# An antibody Fv against a Butyrivibrio ferric uptake regulator

The starting design is an antibody Fv modelled against a largely helical surface of a ferric uptake regulator family protein from Butyrivibrio. Structures and outcomes alike are computed, not measured, with binding judged from the interfaces of predicted complexes.

Target: MSNEFVISLLKDKGFRITKQRKLIIDIILSSDGASCKEIYHKVSAKDKTVGSATVYRMIRLLEDIGVLKHVDMIALQGR

Starting design: VH: QVQLVQSGAEVKKPGSSVKVSCKASGYTDTKDLINWVRQAPGQGLEYLGIIDPDNGKANYNEKFKGRVTITADKSTSTAYMELSSLRSEDTAVYYCARESVFRSSSKYDGYVWGQGTMVTVSS VL: DVVMTQSPLSLPVTLGQPASISCRSSQSLLQIDGVSTLYWFQQRPGQSPRRLIYQFFFRDSGVPDRFSGSGSGTDFTLKISRVEAEDVGVYYCMQALGELGTFGQGTKLEIK

In silico complex, binder last:
Amino acid sequence: MSNEFVISLLKDKGFRITKQRKLIIDIILSSDGASCKEIYHKVSAKDKTVGSATVYRMIRLLEDIGVLKHVDMIALQGR
Amino acid sequence: QVQLVQSGAEVKKPGSSVKVSCKASGYTDTKDLINWVRQAPGQGLEYLGIIDPDNGKANYNEKFKGRVTITADKSTSTAYMELSSLRSEDTAVYYCARESVFRSSSKYDGYVWGQGTMVTVSS
Amino acid sequence: DVVMTQSPLSLPVTLGQPASISCRSSQSLLQIDGVSTLYWFQQRPGQSPRRLIYQFFFRDSGVPDRFSGSGSGTDFTLKISRVEAEDVGVYYCMQALGELGTFGQGTKLEIK
């Protein structure tokens, strides 16, 4: 799953890919097999203003557009 | 099925504090978020704050910052909202709401509200 | 601070007819930096609220398909394709930008 493809899906829904959105998306897409807690810690290490609700809601959005699955860990789709 | 059961109604005097509990029963995921919302009689919904019970971090609506404290106890699956320096305009039904952020293999997904706790502040 | 403004505040509708409820944000929820979302809630008389729509467009599990969310930028709409008697209640939009949410004032839907 390329970052470019995910970005195009989000743009088709009308989202602007801002600096914070890109940071969170890039970390999620590089973290196949990680827990949501691990994702949050990686994001917060790079941007302390980002809380867990923000990260978890982005993961949910990516799941709803079919980029990933989540039960207990991130499972990227399409490969 | 997840249920949120809140503590019972309270009558308080101005200047005092109230602490409302919100206990989750049934299947729960520690990654779920707990929102706190109030509704004054005949009025709309007003957001108070949120907590992530997994890390214990809370965020507050600035209007209530300094008067509201939100906490969670993972061992009892219970969240708490405490509002201090009560005024008559704080008379409202106080709700907790669990926000499921991830699809669960266990079949529940969504946003579940407690039954509400009436807090009456009267002189 | 993001302000959410709903219209109309009161919406009488004939059974079986469509209904449309608007919610306008003071800032673009899709363009602003940060992670934003928009929910729609229904509160039937005497009940706790119920979420209908999350992430702008997606129905929650168990919500009938006559409910749909749409919009872009600052303007968002909840549509009910055919109003039923059980749809009576107050409808709220809520945005969440980052960690915190903000509700609109509510729209009271009545059957007339």

HC and LC mark the binder's heavy and light chains, each numbered sequentially rather than by an antibody scheme.

CDR-L1 lies along target G14 to R21, and CDR-L3 meets target G51, A53, T54 and R57. CDR-L2 covers target F15, L61 and D64. From CDR-H3, HC E99, D109 and R103 form salt bridges with target R57, R60 and D64, respectively. Each mutant is built on and compared with the incumbent, the best design so far.

## Mutant 1: LC A96V

LC A96, in CDR-L3, only grazes target R57. With valine there, the binder ends up with better predicted binding, and this mutant becomes the incumbent.

The larger side chain rests against target R57, plausibly filling space that alanine leaves open. Several CDR-L1 contacts also shift, so the gain may not be purely local.

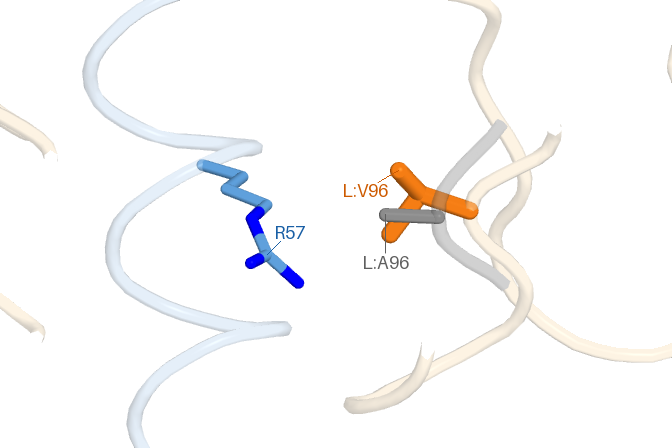
LC A96V beside target R57, with the old side chain gray, the new one orange and the target blue. Here and below, any dashes link polar atoms that lie close in one sampled model; the text counts only contacts that most of the models share.

## Mutant 2: LC Q55L

LC Q55, in CDR-L2, hydrogen-bonds to the backbone of target R57 and leans on target L61. Relative to the incumbent, leucine weakens the predicted association and is not kept.

The contact with target L61 survives, but leucine has no amide to bond with the backbone. That missing bond is the likely cost.

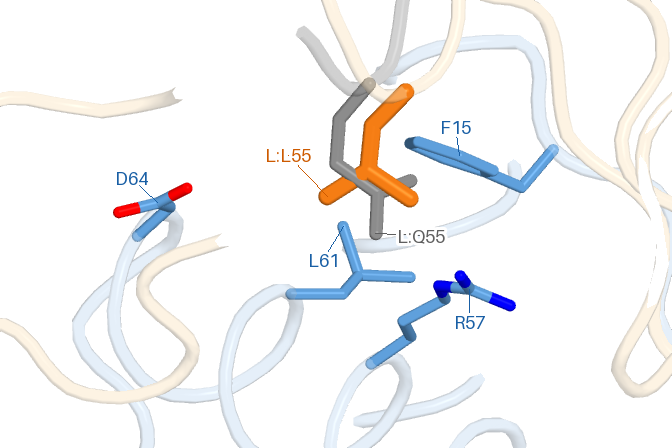
LC Q55L among target F15, R57, L61 and D64.

## Mutant 3: LC I32T + LC E99D

LC I32, in CDR-L1, brushes target T18. LC E99, in CDR-L3, hydrogen-bonds with target G51, A53, T54 and R57. With both edits, the modelled binder appears to hold the target more tightly, and both carry forward.

LC T32 makes a backbone hydrogen bond to target R16. LC D99 keeps the bonds to target T54 and R57 and still lies against G51 and A53, while LC V96 loses its packing on target R57. A shorter acid may suit the start of this helix, where backbone NH groups are typically exposed, but neither edit is isolated.

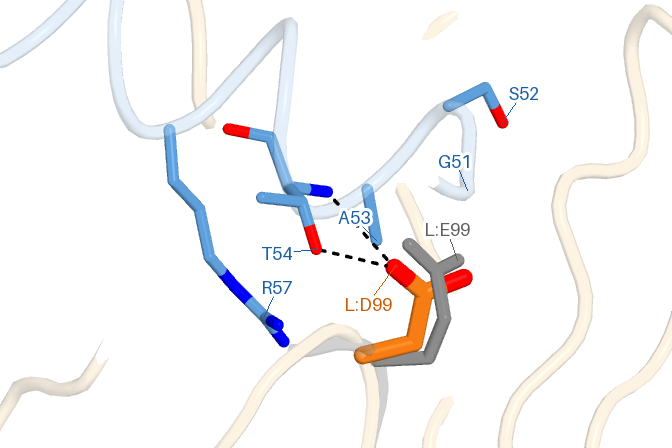
LC E99D beside target G51, S52, A53, T54 and R57.

## Mutant 4: HC E99W + LC D99Q

HC E99, in CDR-H3, forms a salt bridge with target R57, and LC D99 bonds to target T54 and R57. The prediction places this mutant far below the incumbent, which stays.

No reliable pose emerges, so new contacts cannot be read. Removing two acids near an arginine while adding a bulky ring could disturb both charge pairing and fit.

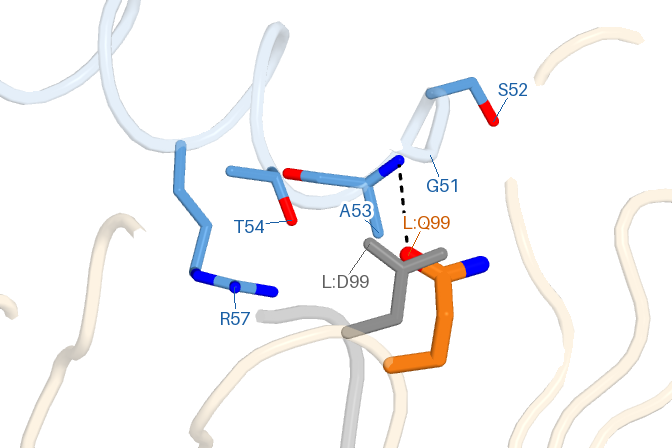
LC D99Q with target G51, S52, A53, T54 and R57.

## Mutant 5: LC G98E

The edit puts glutamate at LC G98, in CDR-L3, whose backbone bonds to target T54. The predicted effect is a far looser hold, and glycine stays.

The backbone bond persists, so the contacts do not explain the drop. Glycine may allow a loop shape or close approach that a long, charged side chain does not.

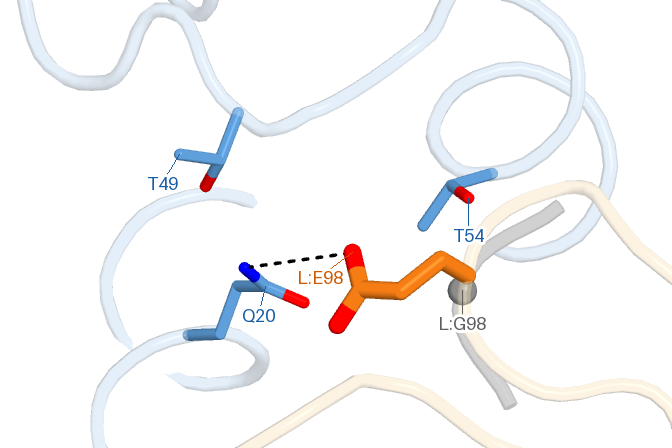
LC G98E near target Q20, T49 and T54.

## Mutant 6: HC I50Q + LC F58Y

HC I50, in CDR-H2, has only glancing contact with target A53 and R57. LC F58, in CDR-L2, rests on target L61 and D64. With this pair, predicted binding ends up far worse, and neither edit is kept.

The pose is too uncertain to interpret. Both edits add polar groups at nonpolar positions, which may be costly to bury, but either could be responsible.

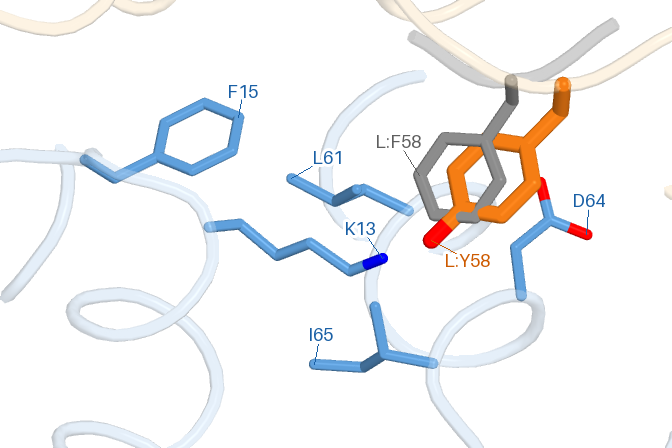
LC F58Y with target K13, F15, L61, D64 and I65.

## Mutant 7: LC Y54T + LC D99I

Framework residue LC Y54 lies against target R60 and D64 and hydrogen-bonds to both. LC D99 bonds to target T54 and R57. Relative to the incumbent, the pair greatly weakens the modelled association and is dropped.

LC T54 hardly reaches target R60 and D64, and LC I99 keeps only a backbone bond to target R57. LC R51 also ends up near target R60, a like charge. Losing two polar networks at once probably explains the result.

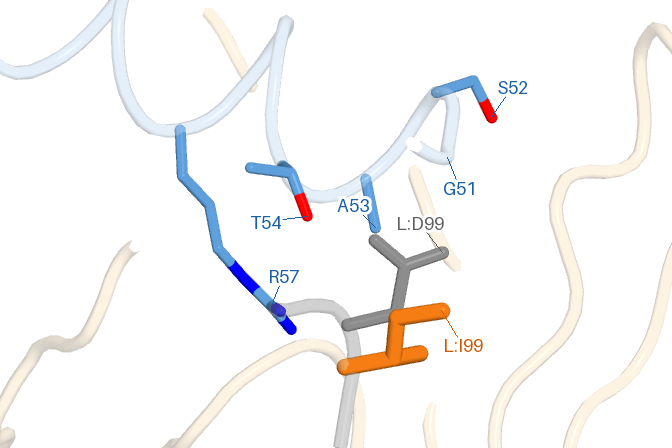
LC D99I beside target G51, S52, A53, T54 and R57.

## Mutant 8: HC F102R + LC G34K

HC F102, in CDR-H3, nestles among target C36, Y56, I59 and H70. LC G34, in CDR-L1, makes a backbone bond to target T18. With these edits, the binder is predicted to grip more tightly, and both join the incumbent.

HC R102 trades the aromatic packing for a salt bridge with target D72, while LC K34 keeps the backbone bond. The bridge is the visible difference, but the gain could come from either edit.

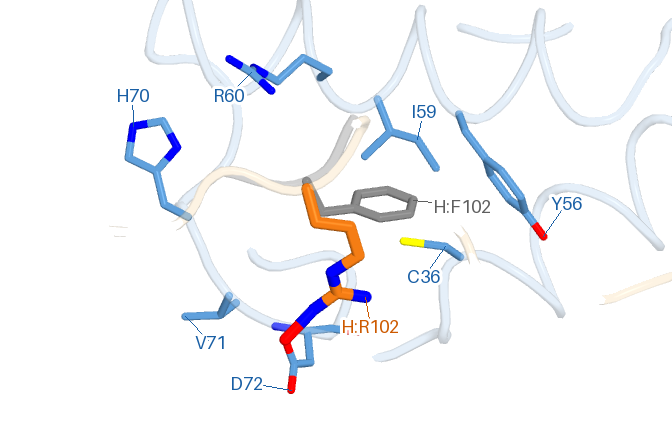
HC F102R among target C36, Y56, I59, H70 and D72.

## Mutant 9: HC D52S + HC R102N

HC D52, in CDR-H2, hydrogen-bonds to target S52, and HC R102 pairs with target D72. The prediction puts the mutant about level with the incumbent, which stays.

Serine preserves the bond to target S52. HC N102 touches target H70 and bonds to the backbone of target V71. At target R57, HC L33 and N35 gain contacts as LC Q55 loses its bond. The bridge to target D72 thus seems replaceable, at least alongside these shifts.

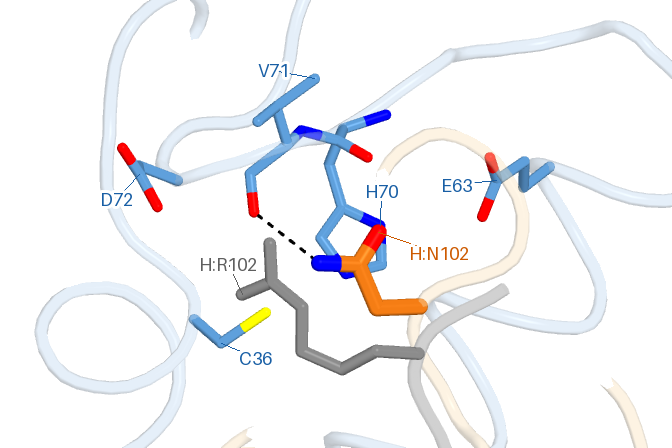
HC R102N near target C36, E63, H70, V71 and D72.

## Mutant 10: HC V101Y + HC R103Y

In CDR-H3, HC V101 touches target Y56. HC R103 pairs with target D64, touches H70 and sits near the like-charged R60. The edits make both positions tyrosine, and the computed effect is a looser hold. Neither carries forward.

HC Y101 contacts target Y56 and R60, and HC Y103 contacts target H70 and V71. However, the bridges to target D64 and D72 disappear, as does the bond from LC Y54 to target R60. The added packing apparently does not repay these polar losses.

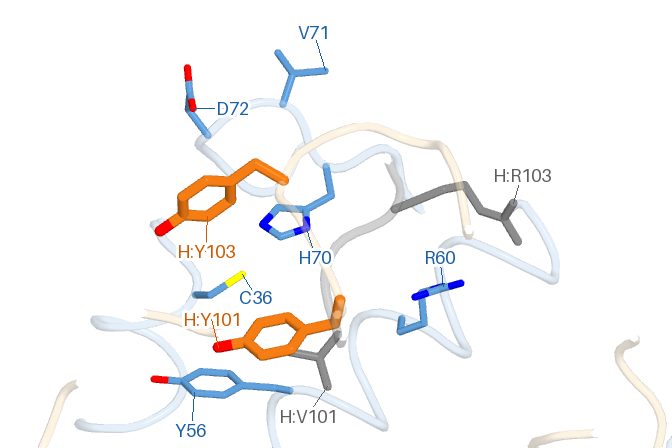
HC V101Y + HC R103Y near target Y56, R60, H70, V71 and D72, with the old binder laid onto the new pose.

## Mutant 11: LC L29Y

LC L29, in CDR-L1, just skims target R16. With tyrosine, the binder ends up predicted to bind about as well as before, so leucine stays.

The ring settles against target R16, while HC K31 loses contact with target C36. These changes may offset each other, or both may matter little.

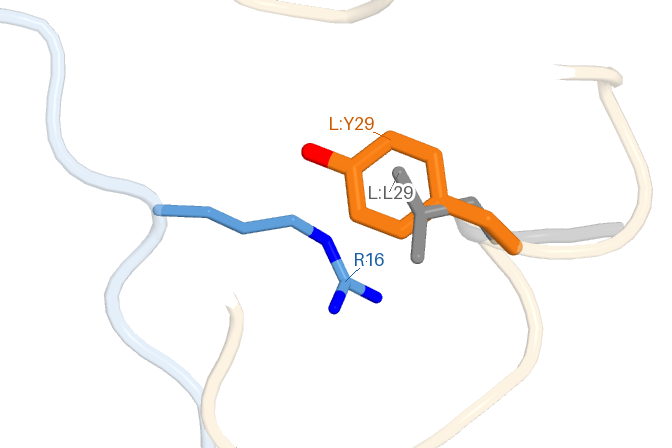
LC L29Y beside target R16.

## Mutant 12: LC S36A

LC S36, in CDR-L1, bonds through its backbone to target R21. Relative to the incumbent, alanine leaves the predicted association essentially unaltered and is not adopted.

The bond needs no hydroxyl and survives, which probably explains the tolerance. A few contacts shift elsewhere, including a new backbone bond from LC L29 to target R16.

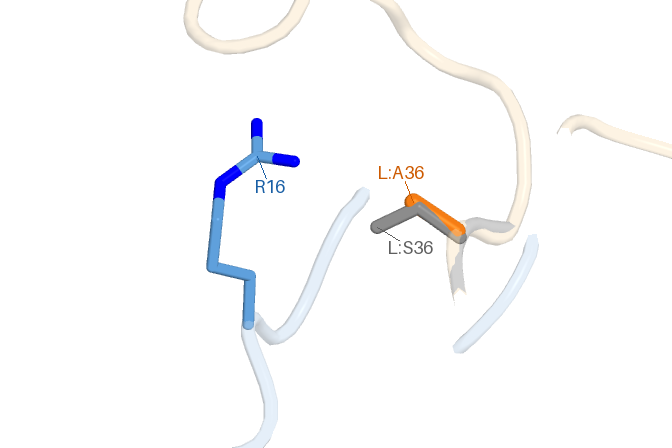
LC S36A shown with target R16.

## Mutant 13: HC N55S + HC R102Y

HC N55, in CDR-H2, hydrogen-bonds to target S52, and HC R102 bridges to target D72. With both replaced, the modelled binder appears to hold on about as tightly, and the incumbent stands.

HC S55 makes no lasting contact, HC Y102 lies against target H70, and HC R103 loses its bridge to target D64. New packing, including HC Y108 on target R60, may compensate for the lost polar contacts.

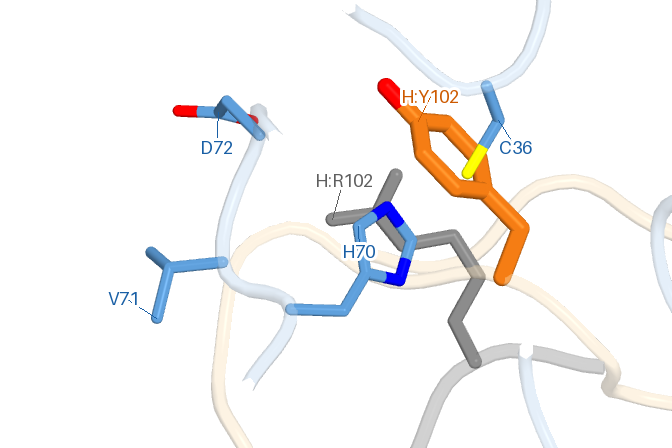
HC R102Y near target C36, H70, V71 and D72.

## Mutant 14: HC D52Q

Glutamine replaces HC D52, a hydrogen-bond partner of target S52. The computed ranking places it roughly level with the incumbent, so aspartate stays.

HC Q52 gives up that bond and leans on target Y56. The surrounding contacts shift as they do in mutant 9, suggesting that this region can rearrange and does not require the acid.

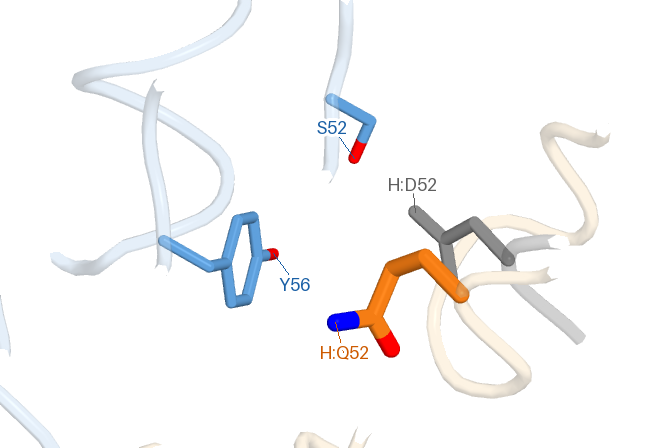
HC D52Q beside target S52 and Y56.

## Mutant 15: LC Y54F + LC Q55L

LC Y54 hydrogen-bonds to target R60 and D64. LC Q55 bonds to the backbone of target R57 and touches target F15 and L61. The edits remove both polar groups, and the expected effect is a looser hold. The incumbent stays.

Both new side chains still lie against the helix, but their hydrogen bonds are gone, as is the bond from LC K34 to target T18. Packing alone seems insufficient here. Since LC Q55L is already unfavorable by itself, the cost of losing the hydroxyl is unresolved.

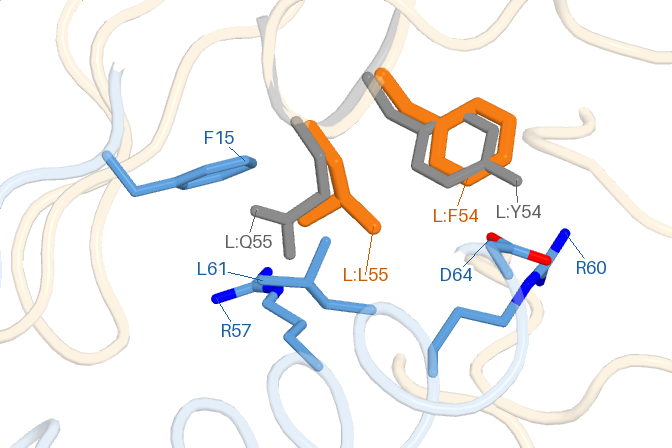
LC Y54F + LC Q55L among target F15, R57, R60, L61 and D64.

## Mutant 16: HC D109W + LC K34R

HC D109, in CDR-H3, pairs with target R60, and LC K34 makes a backbone bond to target T18. With these edits, predicted binding ends up about the same, and neither is kept.

HC W109 finds no stable partner, while LC R34 keeps the backbone bond and reaches target Q20. HC K31 takes over the bridge to target D72 from HC R102. The bridge to target R60 may be dispensable, or these gains may mask its loss.

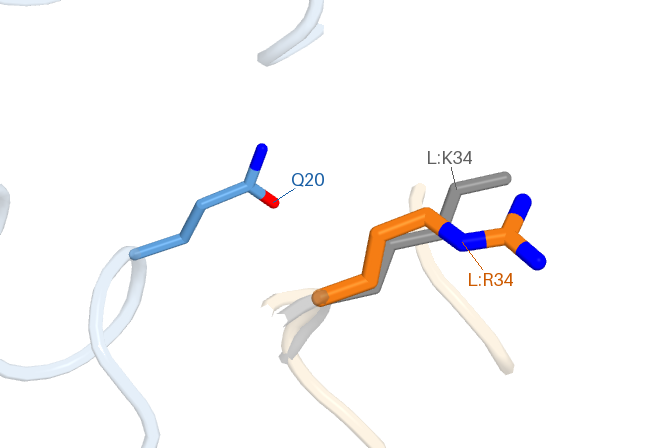
LC K34R beside target Q20.

## Mutant 17: LC V35W

LC V35, in CDR-L1, fits against target Q20, R21 and T54. With tryptophan, the binder is predicted to bind far less tightly, so valine stays.

The ring extends to target M58 and L61, but LC L30, D33 and K34 lose their backbone bonds to target R16, Q20 and T18, respectively. Its bulk probably pushes the loop out of position.

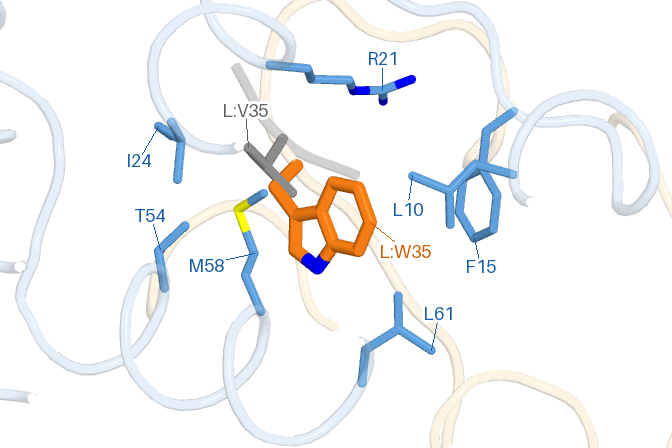
LC V35W among target F15, R21, I24, T54, M58 and L61.

## The final design and what the target wants

The best design is mutant 8, carrying HC F102R + LC I32T + LC G34K + LC A96V + LC E99D. Its predicted binding is far better than the start's, and its interface is modelled with confidence.

Final design: VH: QVQLVQSGAEVKKPGSSVKVSCKASGYTDTKDLINWVRQAPGQGLEYLGIIDPDNGKANYNEKFKGRVTITADKSTSTAYMELSSLRSEDTAVYYCARESVRRSSSKYDGYVWGQGTMVTVSS VL: DVVMTQSPLSLPVTLGQPASISCRSSQSLLQTDKVSTLYWFQQRPGQSPRRLIYQFFFRDSGVPDRFSGSGSGTDFTLKISRVEAEDVGVYYCMQVLGDLGTFGQGTKLEIK

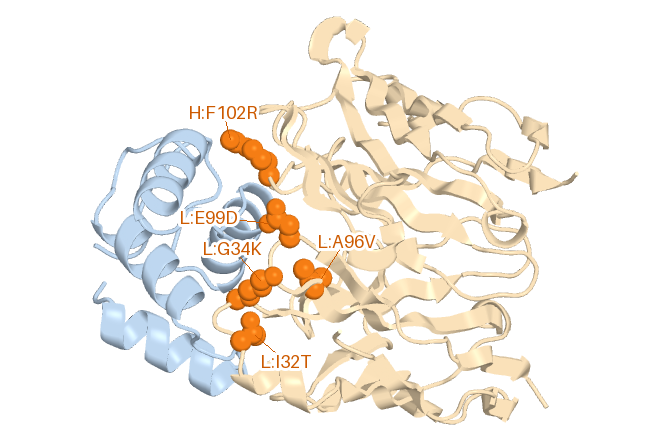
The final complex, with the target pale blue, the binder pale orange and side chains that differ from the start as orange spheres.

Around target G51 to R57, the predictions favor a compact CDR-L3, with valine at LC 96, glycine at LC 98 and an acid at LC 99. The best design has aspartate there, introduced together with LC T32, and keeps HC E99 paired with target R57. Mutants that remove either acid fare far worse, though each carries a second edit.

Along target R57 to D64, they favor side chains that both pack and hydrogen-bond. The evidence is clearest for LC Q55, while that for LC Y54 comes from paired edits. Near target R16 to R21, they favor a modest hydrophobic residue such as LC V35, which leaves the CDR-L1 backbone bonds intact.

HC R102 and LC K34 are favored as a pair, although HC 102 also accepts asparagine or tyrosine in the combinations tried. HC 52, LC 29 and LC 36 each tolerate a substitution without predicted gain.

The predictions argue against tryptophan at LC 35, glutamate at LC 98 and leucine at LC 55, and against the pairs HC I50Q + LC F58Y and HC V101Y + HC R103Y. Overall, they favor preserving the light chain's hydrogen bonds over adding bulk for extra contact.